Side-chain substitutions in a minibinder against a CBS-domain-containing membrane protein

The target was a CBS-domain-containing membrane protein from Gammaproteobacteria.

Target sequence, possibly a single domain: MPETKTAKQIMSQRLVTFRPDMDILEAVRVLIDKRISGAPVLDQLGNLVGMLTERDCLKVALDASYYRESGGKVESFMTPAVINVSADTPAVEIAERFATSHLRRLPVLENGRLIGIVSRRDVLRQLESGWELDASRA

Starting binder sequence: QSIFEIWDSGDAEELARFLIRYWERQGIDPNSKRARELLRLLLELMRRRKENGGGGDDDDDDDDDQ

The predicted pose of the binder on its target:
Amino acid sequence: MPETKTAKQIMSQRLVTFRPDMDILEAVRVLIDKRISGAPVLDQLGNLVGMLTERDCLKVALDASYYRESGGKVESFMTPAVINVSADTPAVEIAERFATSHLRRLPVLENGRLIGIVSRRDVLRQLESGWELDASRA
Amino acid sequence: QSIFEIWDSGDAEELARFLIRYWERQGIDPNSKRARELLRLLLELMRRRKENGGGGDDDDDDDDDQ
């Protein structure tokens, strides 16, 4: 089933997550260090409560209260309405979701729990690798 | 031109100019420690985004259309 891979099969399993009360600049540094465009935000119980992305971090620069205070928290800048996919969602459907939206990352849930994250680049890289790697192997 | 459009274009110099002008209008010192650190981090994010292929904006494939 290489051509019909699912979210679970293509997702990043290097789960980087944030807490809502985490310092916003610390979260930005993690995005840089881990070379990712965003990460899910989990509460103490492991519930997915938001996504923090590079674009969300631009809001920090525009928030005047950030400069008067000792910083801000992830929950103040994250996107709380989290669109996600299930573990068995086919990769082509994920690609269609990315093509019809500005979403760059989708959390992958199985039984209500976060198990990974899939990005536009993960889907594209999988398709490109399939064409290039399959050609070298086929 | 919004900050999000500048971000999507990948133009680091334009982002820096936009933020410095924005901060000056808001009475925020662009040379303050917090403003400089945030700008540095945002520029680094933008640089790494360009290295990773631009993350889905329309400019990612302009060279392929030729």
């Amino acid at each position: 089933m290489p051509e019909t891979k699912t979210a679970k099969q293509i997702m990043s399993q290097r789960l980087v997550t944030f807490r809502p009360d985490m310092d916003i600049l610390e979260a930005v540094r993690v995005l840089i260090d881990k070379r990712i465009s965003g990460a899910p935000v989990l509460d103490q119980l492991g519930n997915l409560v938001g996504m923090l992305t590079e674009r969300d971090c631009l809001k920090v620069a525009l928030d005047a209260s950030y400069y008067r205070e000792s910083g801000g928290k992830v929950e103040s800048f994250m996107t709380p309405a989290v669109i996600n996919v299930s573990a068995d969602t086919p990769a082509v459907e994920i690609a269609e979701r990315f093509a019809t939206s500005h979403l760059r990352r989708l959390p992958v849930l199985e039984n209500g729990r976060l198990i990974g994250i899939v990005s536009r680049r993960d889907v594209l890289r999988q398709l490109e690798s399939g064409w290039e790697l399959d050609a070298s192997r086929a | 031109q919004s900050i999000f459009e500048i971000w999507d274009s990948g133009d680091a110099e334009e982002l820096a100019r936009f933020l410095i002008r924005y901060w000056e209008r808001q009475g925020i010192d662009p040379n303050s420690k917090r403003a400089r650190e945030l700008l540095r981090l945002l520029l680094e994010l933008m640089r790494r985004r360009k290295e990773n292929g631009g993350g889905g904006d329309d400019d990612d494939d302009d060279d392929d259309d030729q």

All structures and outcomes were computed rather than measured, so every statement about binding is a prediction drawn from a modelled interface.

The first variant changed binder leucine 19 to methionine and arginine 34 to glutamine, and predicted binding stayed level with that of the starting template. Methionine kept the contact with target Ala61. Glutamine exchanged packing against target Tyr66, Tyr67 and Ser70 for a hydrogen bond to Ser70. Neither substitution was retained.

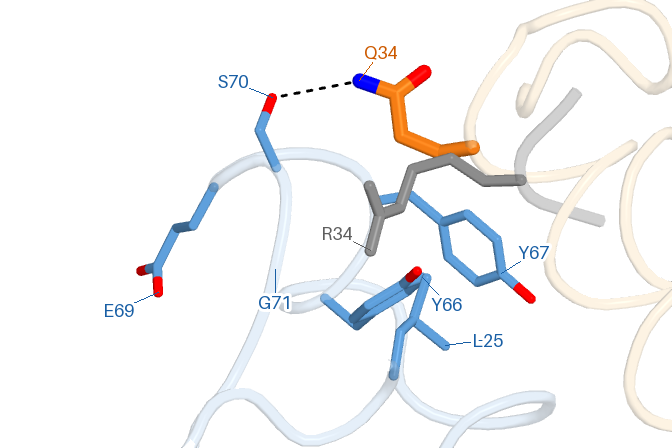
Arginine 34 to glutamine near target Tyr66, Tyr67 and Ser70, with the old side chain gray, the new one orange and target residues blue. Only one of the repeated predictions is pictured each time, with dashes for its possible hydrogen bonds; the text goes by what most predictions agree on, which may be fewer bonds.

Changing alanine 35 to valine and leucine 45 to valine gave a poorer predicted binder, which was set aside. Val35 settled against target Tyr67, but the shorter Val45 lost target Val28 and Leu31 while keeping Ile32 and Glu54. The binder shifted, and its Leu42 left target Leu58, so the lost packing may have outweighed the gain.

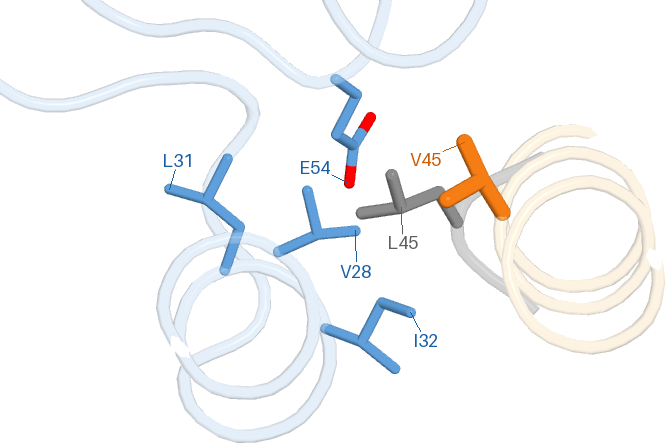
Leucine 45 to valine among target Val28, Leu31, Ile32 and Glu54.

Aspartate 8 to asparagine with leucine 38 to methionine made no appreciable difference, and the template stood. Neutralizing position 8 removed a salt bridge to target Arg55, whereas Met38, in a shifted pose, reached target Leu25 and Tyr66 as well as Val60 and Ala61. These effects may have cancelled.

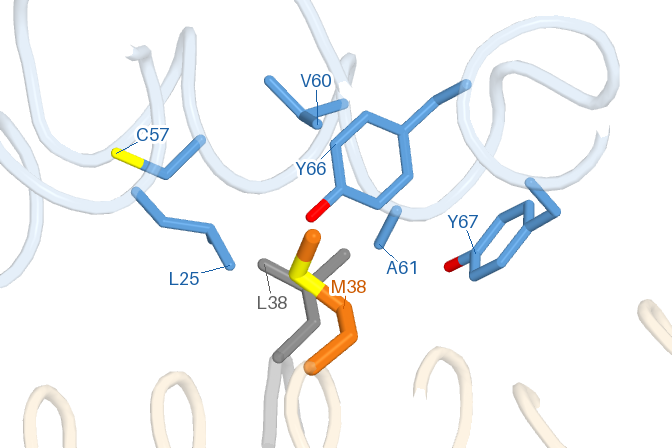
Leucine 38 to methionine beside target Leu25, Val60, Ala61 and Tyr66.

A variant combining arginine 34 to leucine with glutamate 37 to aspartate was a comparable predicted binder and was not adopted. Leucine covered the same target residues as arginine. The shorter Asp37 lost the salt bridge to target Arg29, while the pose moved and binder Arg49 paired with target Glu54.

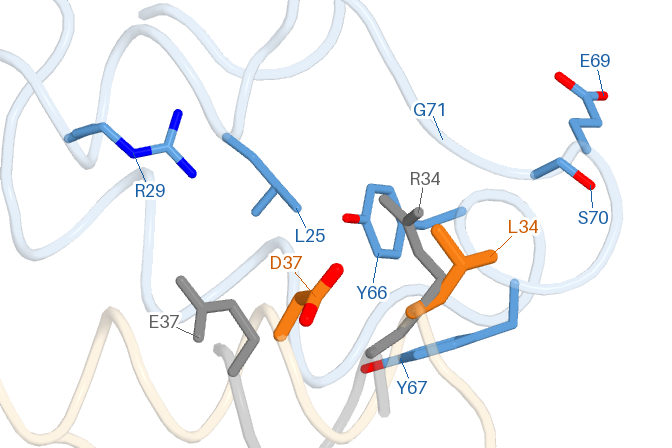
Arginine 34 to leucine and glutamate 37 to aspartate, with target Leu25, Arg29, Tyr66 and Tyr67.

Pairing arginine 34 to leucine with arginine 48 to valine produced a better predicted binder, which became the template. Leu34 again lay against target Tyr66, Tyr67 and Ser70. Arg48 had touched target Ile32 but held its positive charge near target Arg35; valine instead packed against that arginine. Binder Trp7 and Arg49 also gained polar bonds to target Glu54. Relief of repulsion was a plausible cause, although neither substitution was tested alone.

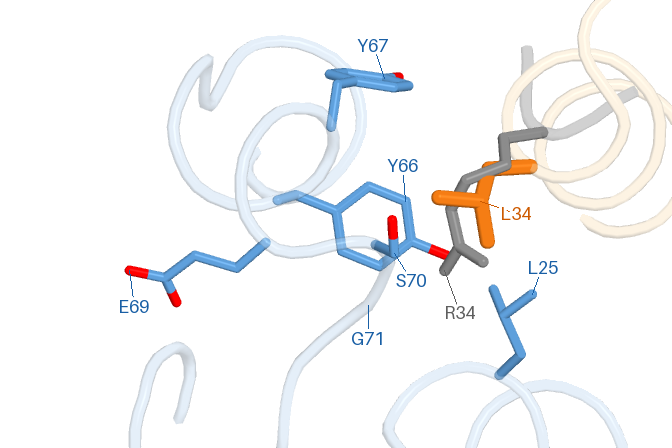
Arginine 34 to leucine beside target Tyr66, Tyr67 and Ser70.

Phenylalanine 4 to leucine with leucine 41 to phenylalanine yielded a far poorer predicted binder and was discarded. Leu4 kept target Arg55 but no longer reached Leu58 or Lys59. Phe41 traded target Arg29 for Val28, and binder Glu37 lost its salt bridge to that arginine. Either site could have accounted for the decline.

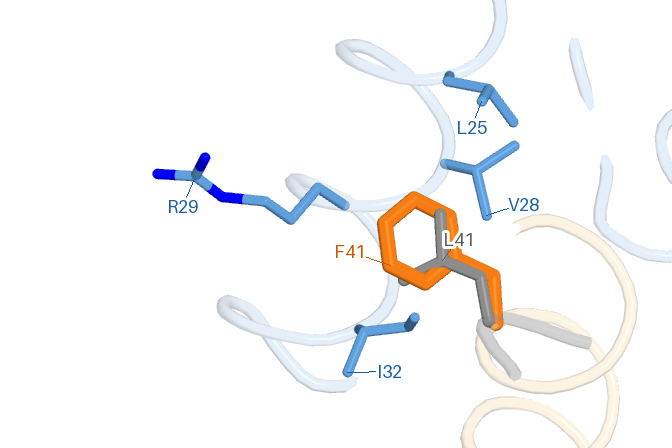
Leucine 41 to phenylalanine among target Leu25, Val28, Arg29 and Ile32.

With aspartate 8 changed to asparagine and arginine 49 to leucine, the design was a better predicted binder, and both substitutions entered the template. Position 8 was by now peripheral, grazing target Arg55 before and Arg104 afterwards. As the pose shifted, Leu49 replaced the salt bridge to target Glu54 with packing on Ile36, Ser37 and Glu54. This suggested that burying nonpolar surface was worth more here than an ion pair, though a contribution from Asn8 could not be excluded.

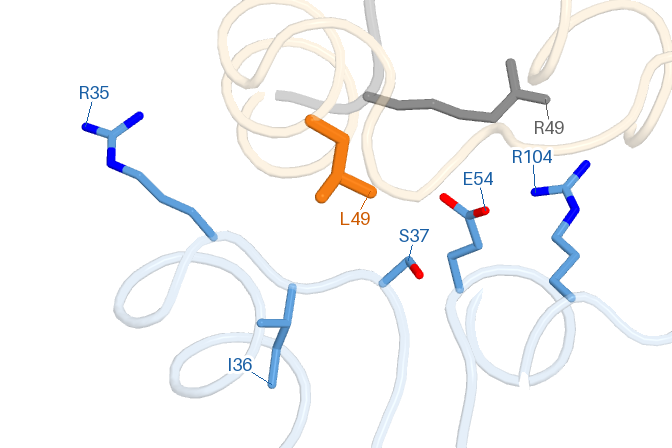
Arginine 49 to leucine near target Ile36, Ser37 and Glu54.

In the binder's acidic tail, aspartate 58 to glutamate and aspartate 64 to isoleucine left predicted binding much the same and were not kept. The pose shifted, and neither new residue held a contact. Little had apparently been at stake, since Asp58 had only brushed target Arg121, and Asp64 target Arg55 and His102.

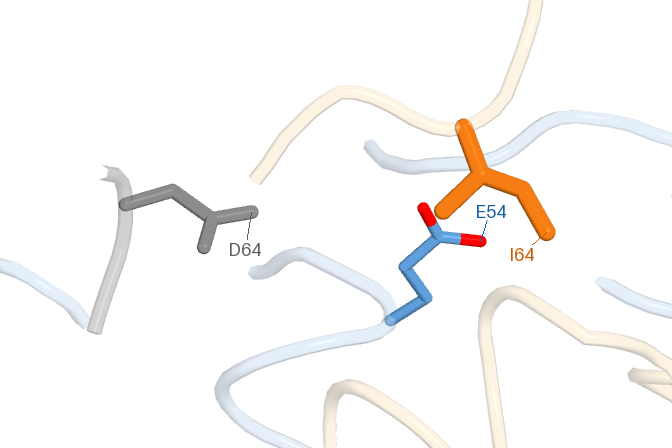
Aspartate 64 to isoleucine with target Glu54, the old binder overlaid on the new pose.

Phenylalanine 4 to tyrosine with leucine 38 to methionine gave a similar predicted binder, leaving the template in place. Tyr4 held target Arg55 and Leu58 but not Lys59, and binder Leu19 lost target Ala61. Methionine found no new partners, as Leu38 in this template already reached target Leu25, Val60, Ala61 and Tyr66.

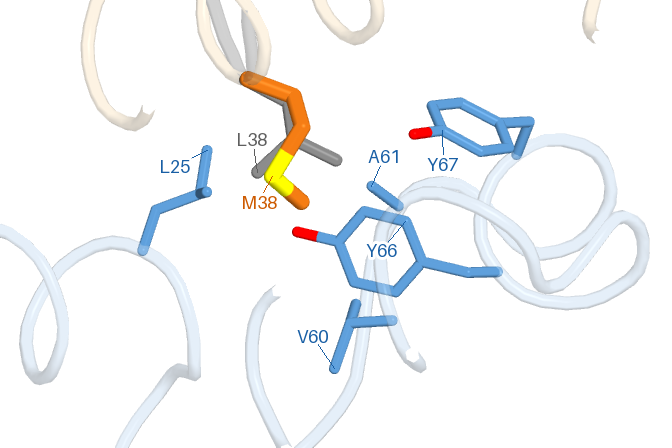
Leucine 38 to methionine among target Leu25, Val60, Ala61 and Tyr66.

When phenylalanine 4 to tyrosine was combined with aspartate 58 to serine, the prediction again hardly moved, and neither was adopted. The aromatic ring still lay on target Arg55 and Leu58, while serine gave up only a glancing contact with target Arg121.

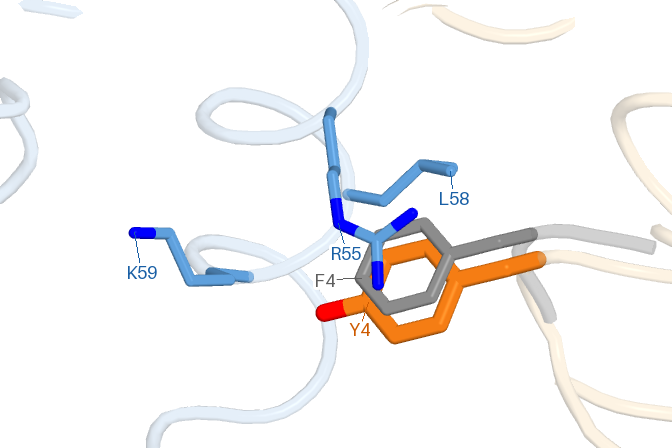
Phenylalanine 4 to tyrosine beside target Arg55, Leu58 and Lys59.

Isoleucine 3 to alanine with aspartate 63 to glycine roughly matched the template without replacing it. The small Ala3 retained target Leu58 but lost Leu62. Gly63, at a previously unengaged position, formed a backbone hydrogen bond to target Arg55, which may have compensated.

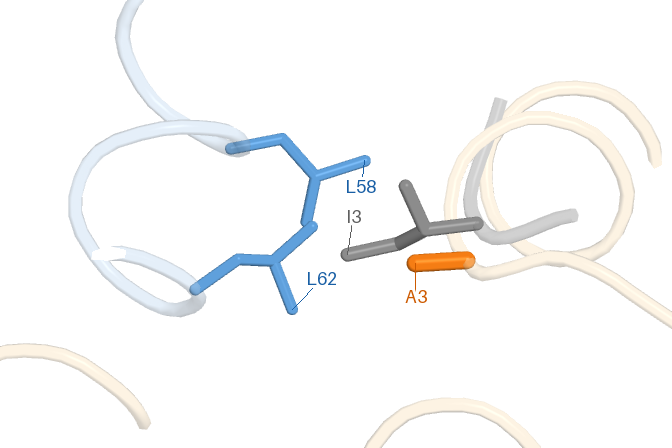
Isoleucine 3 to alanine near target Leu58 and Leu62.

The variant carrying phenylalanine 4 to tyrosine and tyrosine 22 to histidine was an equivalent predicted binder and was not carried forward. Tyr4 behaved as before. His22 preserved both the packing on target Leu62 and the hydrogen bond to its backbone, consistent with either polar ring serving there.

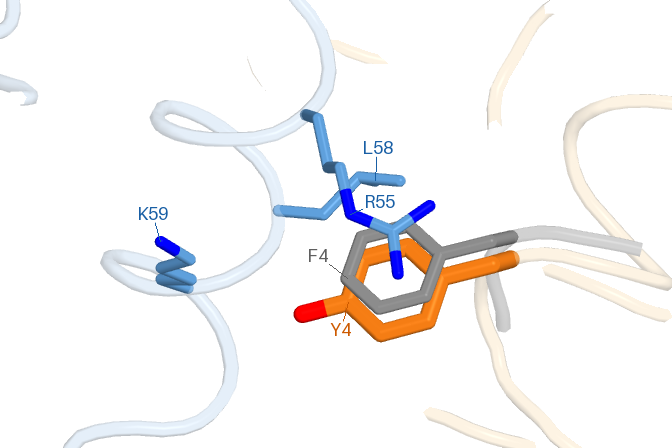
Phenylalanine 4 to tyrosine with target Arg55, Leu58 and Lys59.

Tryptophan 7 to valine together with aspartate 64 to glutamine made a far poorer predicted binder, so the template stood. Valine still touched target Leu58 but, lacking the broad indole ring and its NH group, lost both packing and a hydrogen bond with target Glu54. Gln64 shed only marginal contacts whose loss had been tolerated earlier, making the tryptophan's removal the likelier cause.

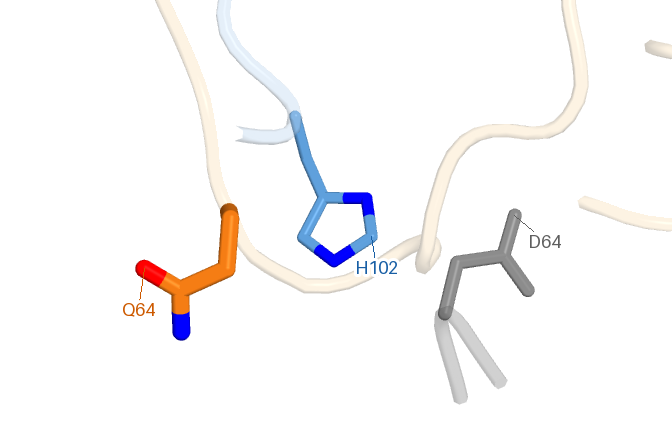
Aspartate 64 to glutamine with target His102, the old binder overlaid on the new pose.

Substituting arginine 40 to serine and leucine 49 to phenylalanine resulted in a poorer predicted binder, which was dropped. Serine removed a positive charge near target Arg29, ordinarily a benefit, and binder Asp61 gained contact with target His102. Phe49, however, lost target Ile36 and Ser37 and kept only Glu54, suggesting that the rigid ring fitted less well than leucine.

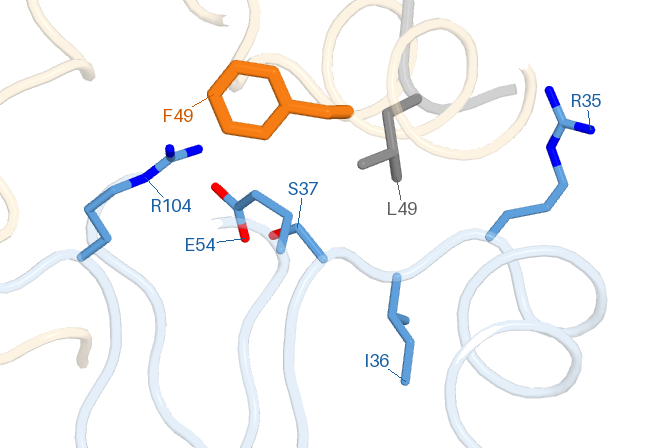
Leucine 49 to phenylalanine near target Ile36, Ser37 and Glu54.

Leucine 34 to phenylalanine with leucine 45 to isoleucine was a far poorer predicted binder and was not retained. Phe34 kept the same partners, while Ile45 exchanged target Leu31 for Val28 and Cys57. Binder Lys50 gained a salt bridge to target Glu54, but binder Trp7 lost its hydrogen bond there, and binder Phe4 and Leu49 lost target Lys59 and Ser37, respectively. Like valine earlier, isoleucine branches next to the backbone and may have suited this helical position badly, although neither was examined alone.

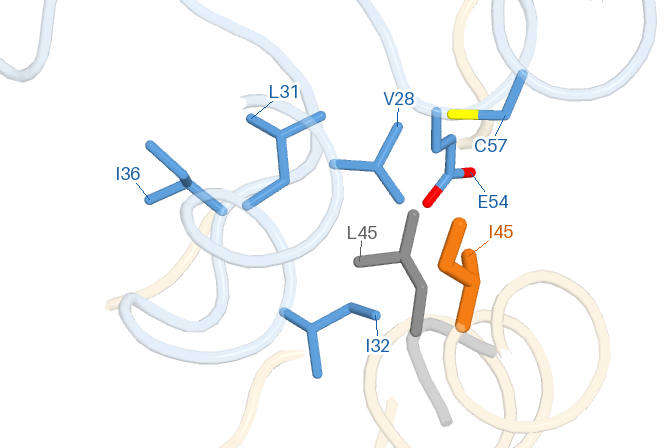
Leucine 45 to isoleucine among target Val28, Leu31, Ile32, Glu54 and Cys57.

Leucine 41 to tyrosine with glycine 54 to glutamine left predicted binding essentially unchanged, and the template was kept. Tyr41 retained target Leu25, Arg29 and Ile32 and added Val28, while binder Glu44 formed a salt bridge to target Arg29. Binder position 54 made no lasting contact with either residue. An aromatic ring could evidently be accommodated at position 41.

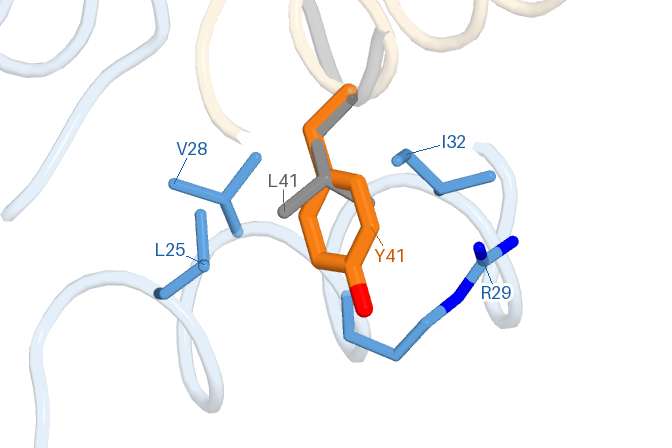
Leucine 41 to tyrosine among target Leu25, Val28, Arg29 and Ile32.

The best design overall carried aspartate 8 to asparagine, arginine 34 to leucine, arginine 48 to valine and arginine 49 to leucine. It was a far better predicted binder than the starting design, with a confidently modelled interface.

Final binder sequence: QSIFEIWNSGDAEELARFLIRYWERQGIDPNSKLARELLRLLLELMRVLKENGGGGDDDDDDDDDQ

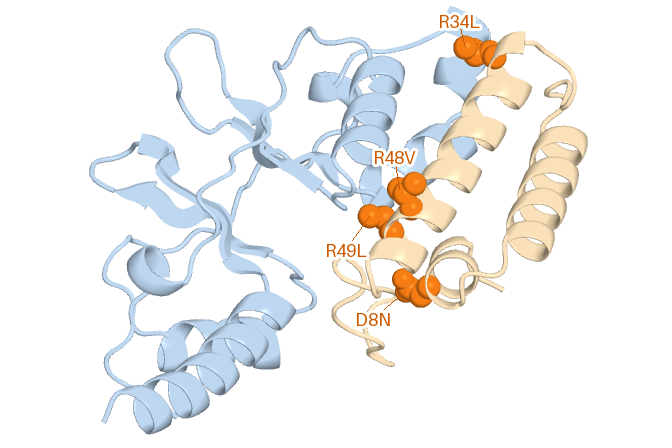
The final complex, with the target pale blue, the binder pale orange and side chains that differ from the start as orange spheres.

Taken together, the predictions favored a largely nonpolar face on the binder's third helix. Leucines 34, 38, 41, 42 and 45 covered the target helices bearing Leu25, Ile32, Leu58 and Tyr66, and aliphatic residues appeared preferable to arginine at positions 48 and 49, opposite target Arg35 to Ser37. On the first helix, the predictions favored Trp7 against target Glu54 and an aromatic ring at position 4 over target Arg55 and Leu58. On the second, Tyr22 and Trp23 supplied rings that hydrogen-bonded to the target backbone, with histidine tolerated at 22. Substitutions in the acidic tail offered no evident gain. With the caution that all substitutions came in pairs, the predictions argued against smaller aliphatic residues at binder positions 4 and 7, valine or isoleucine at 45, and phenylalanine at 49.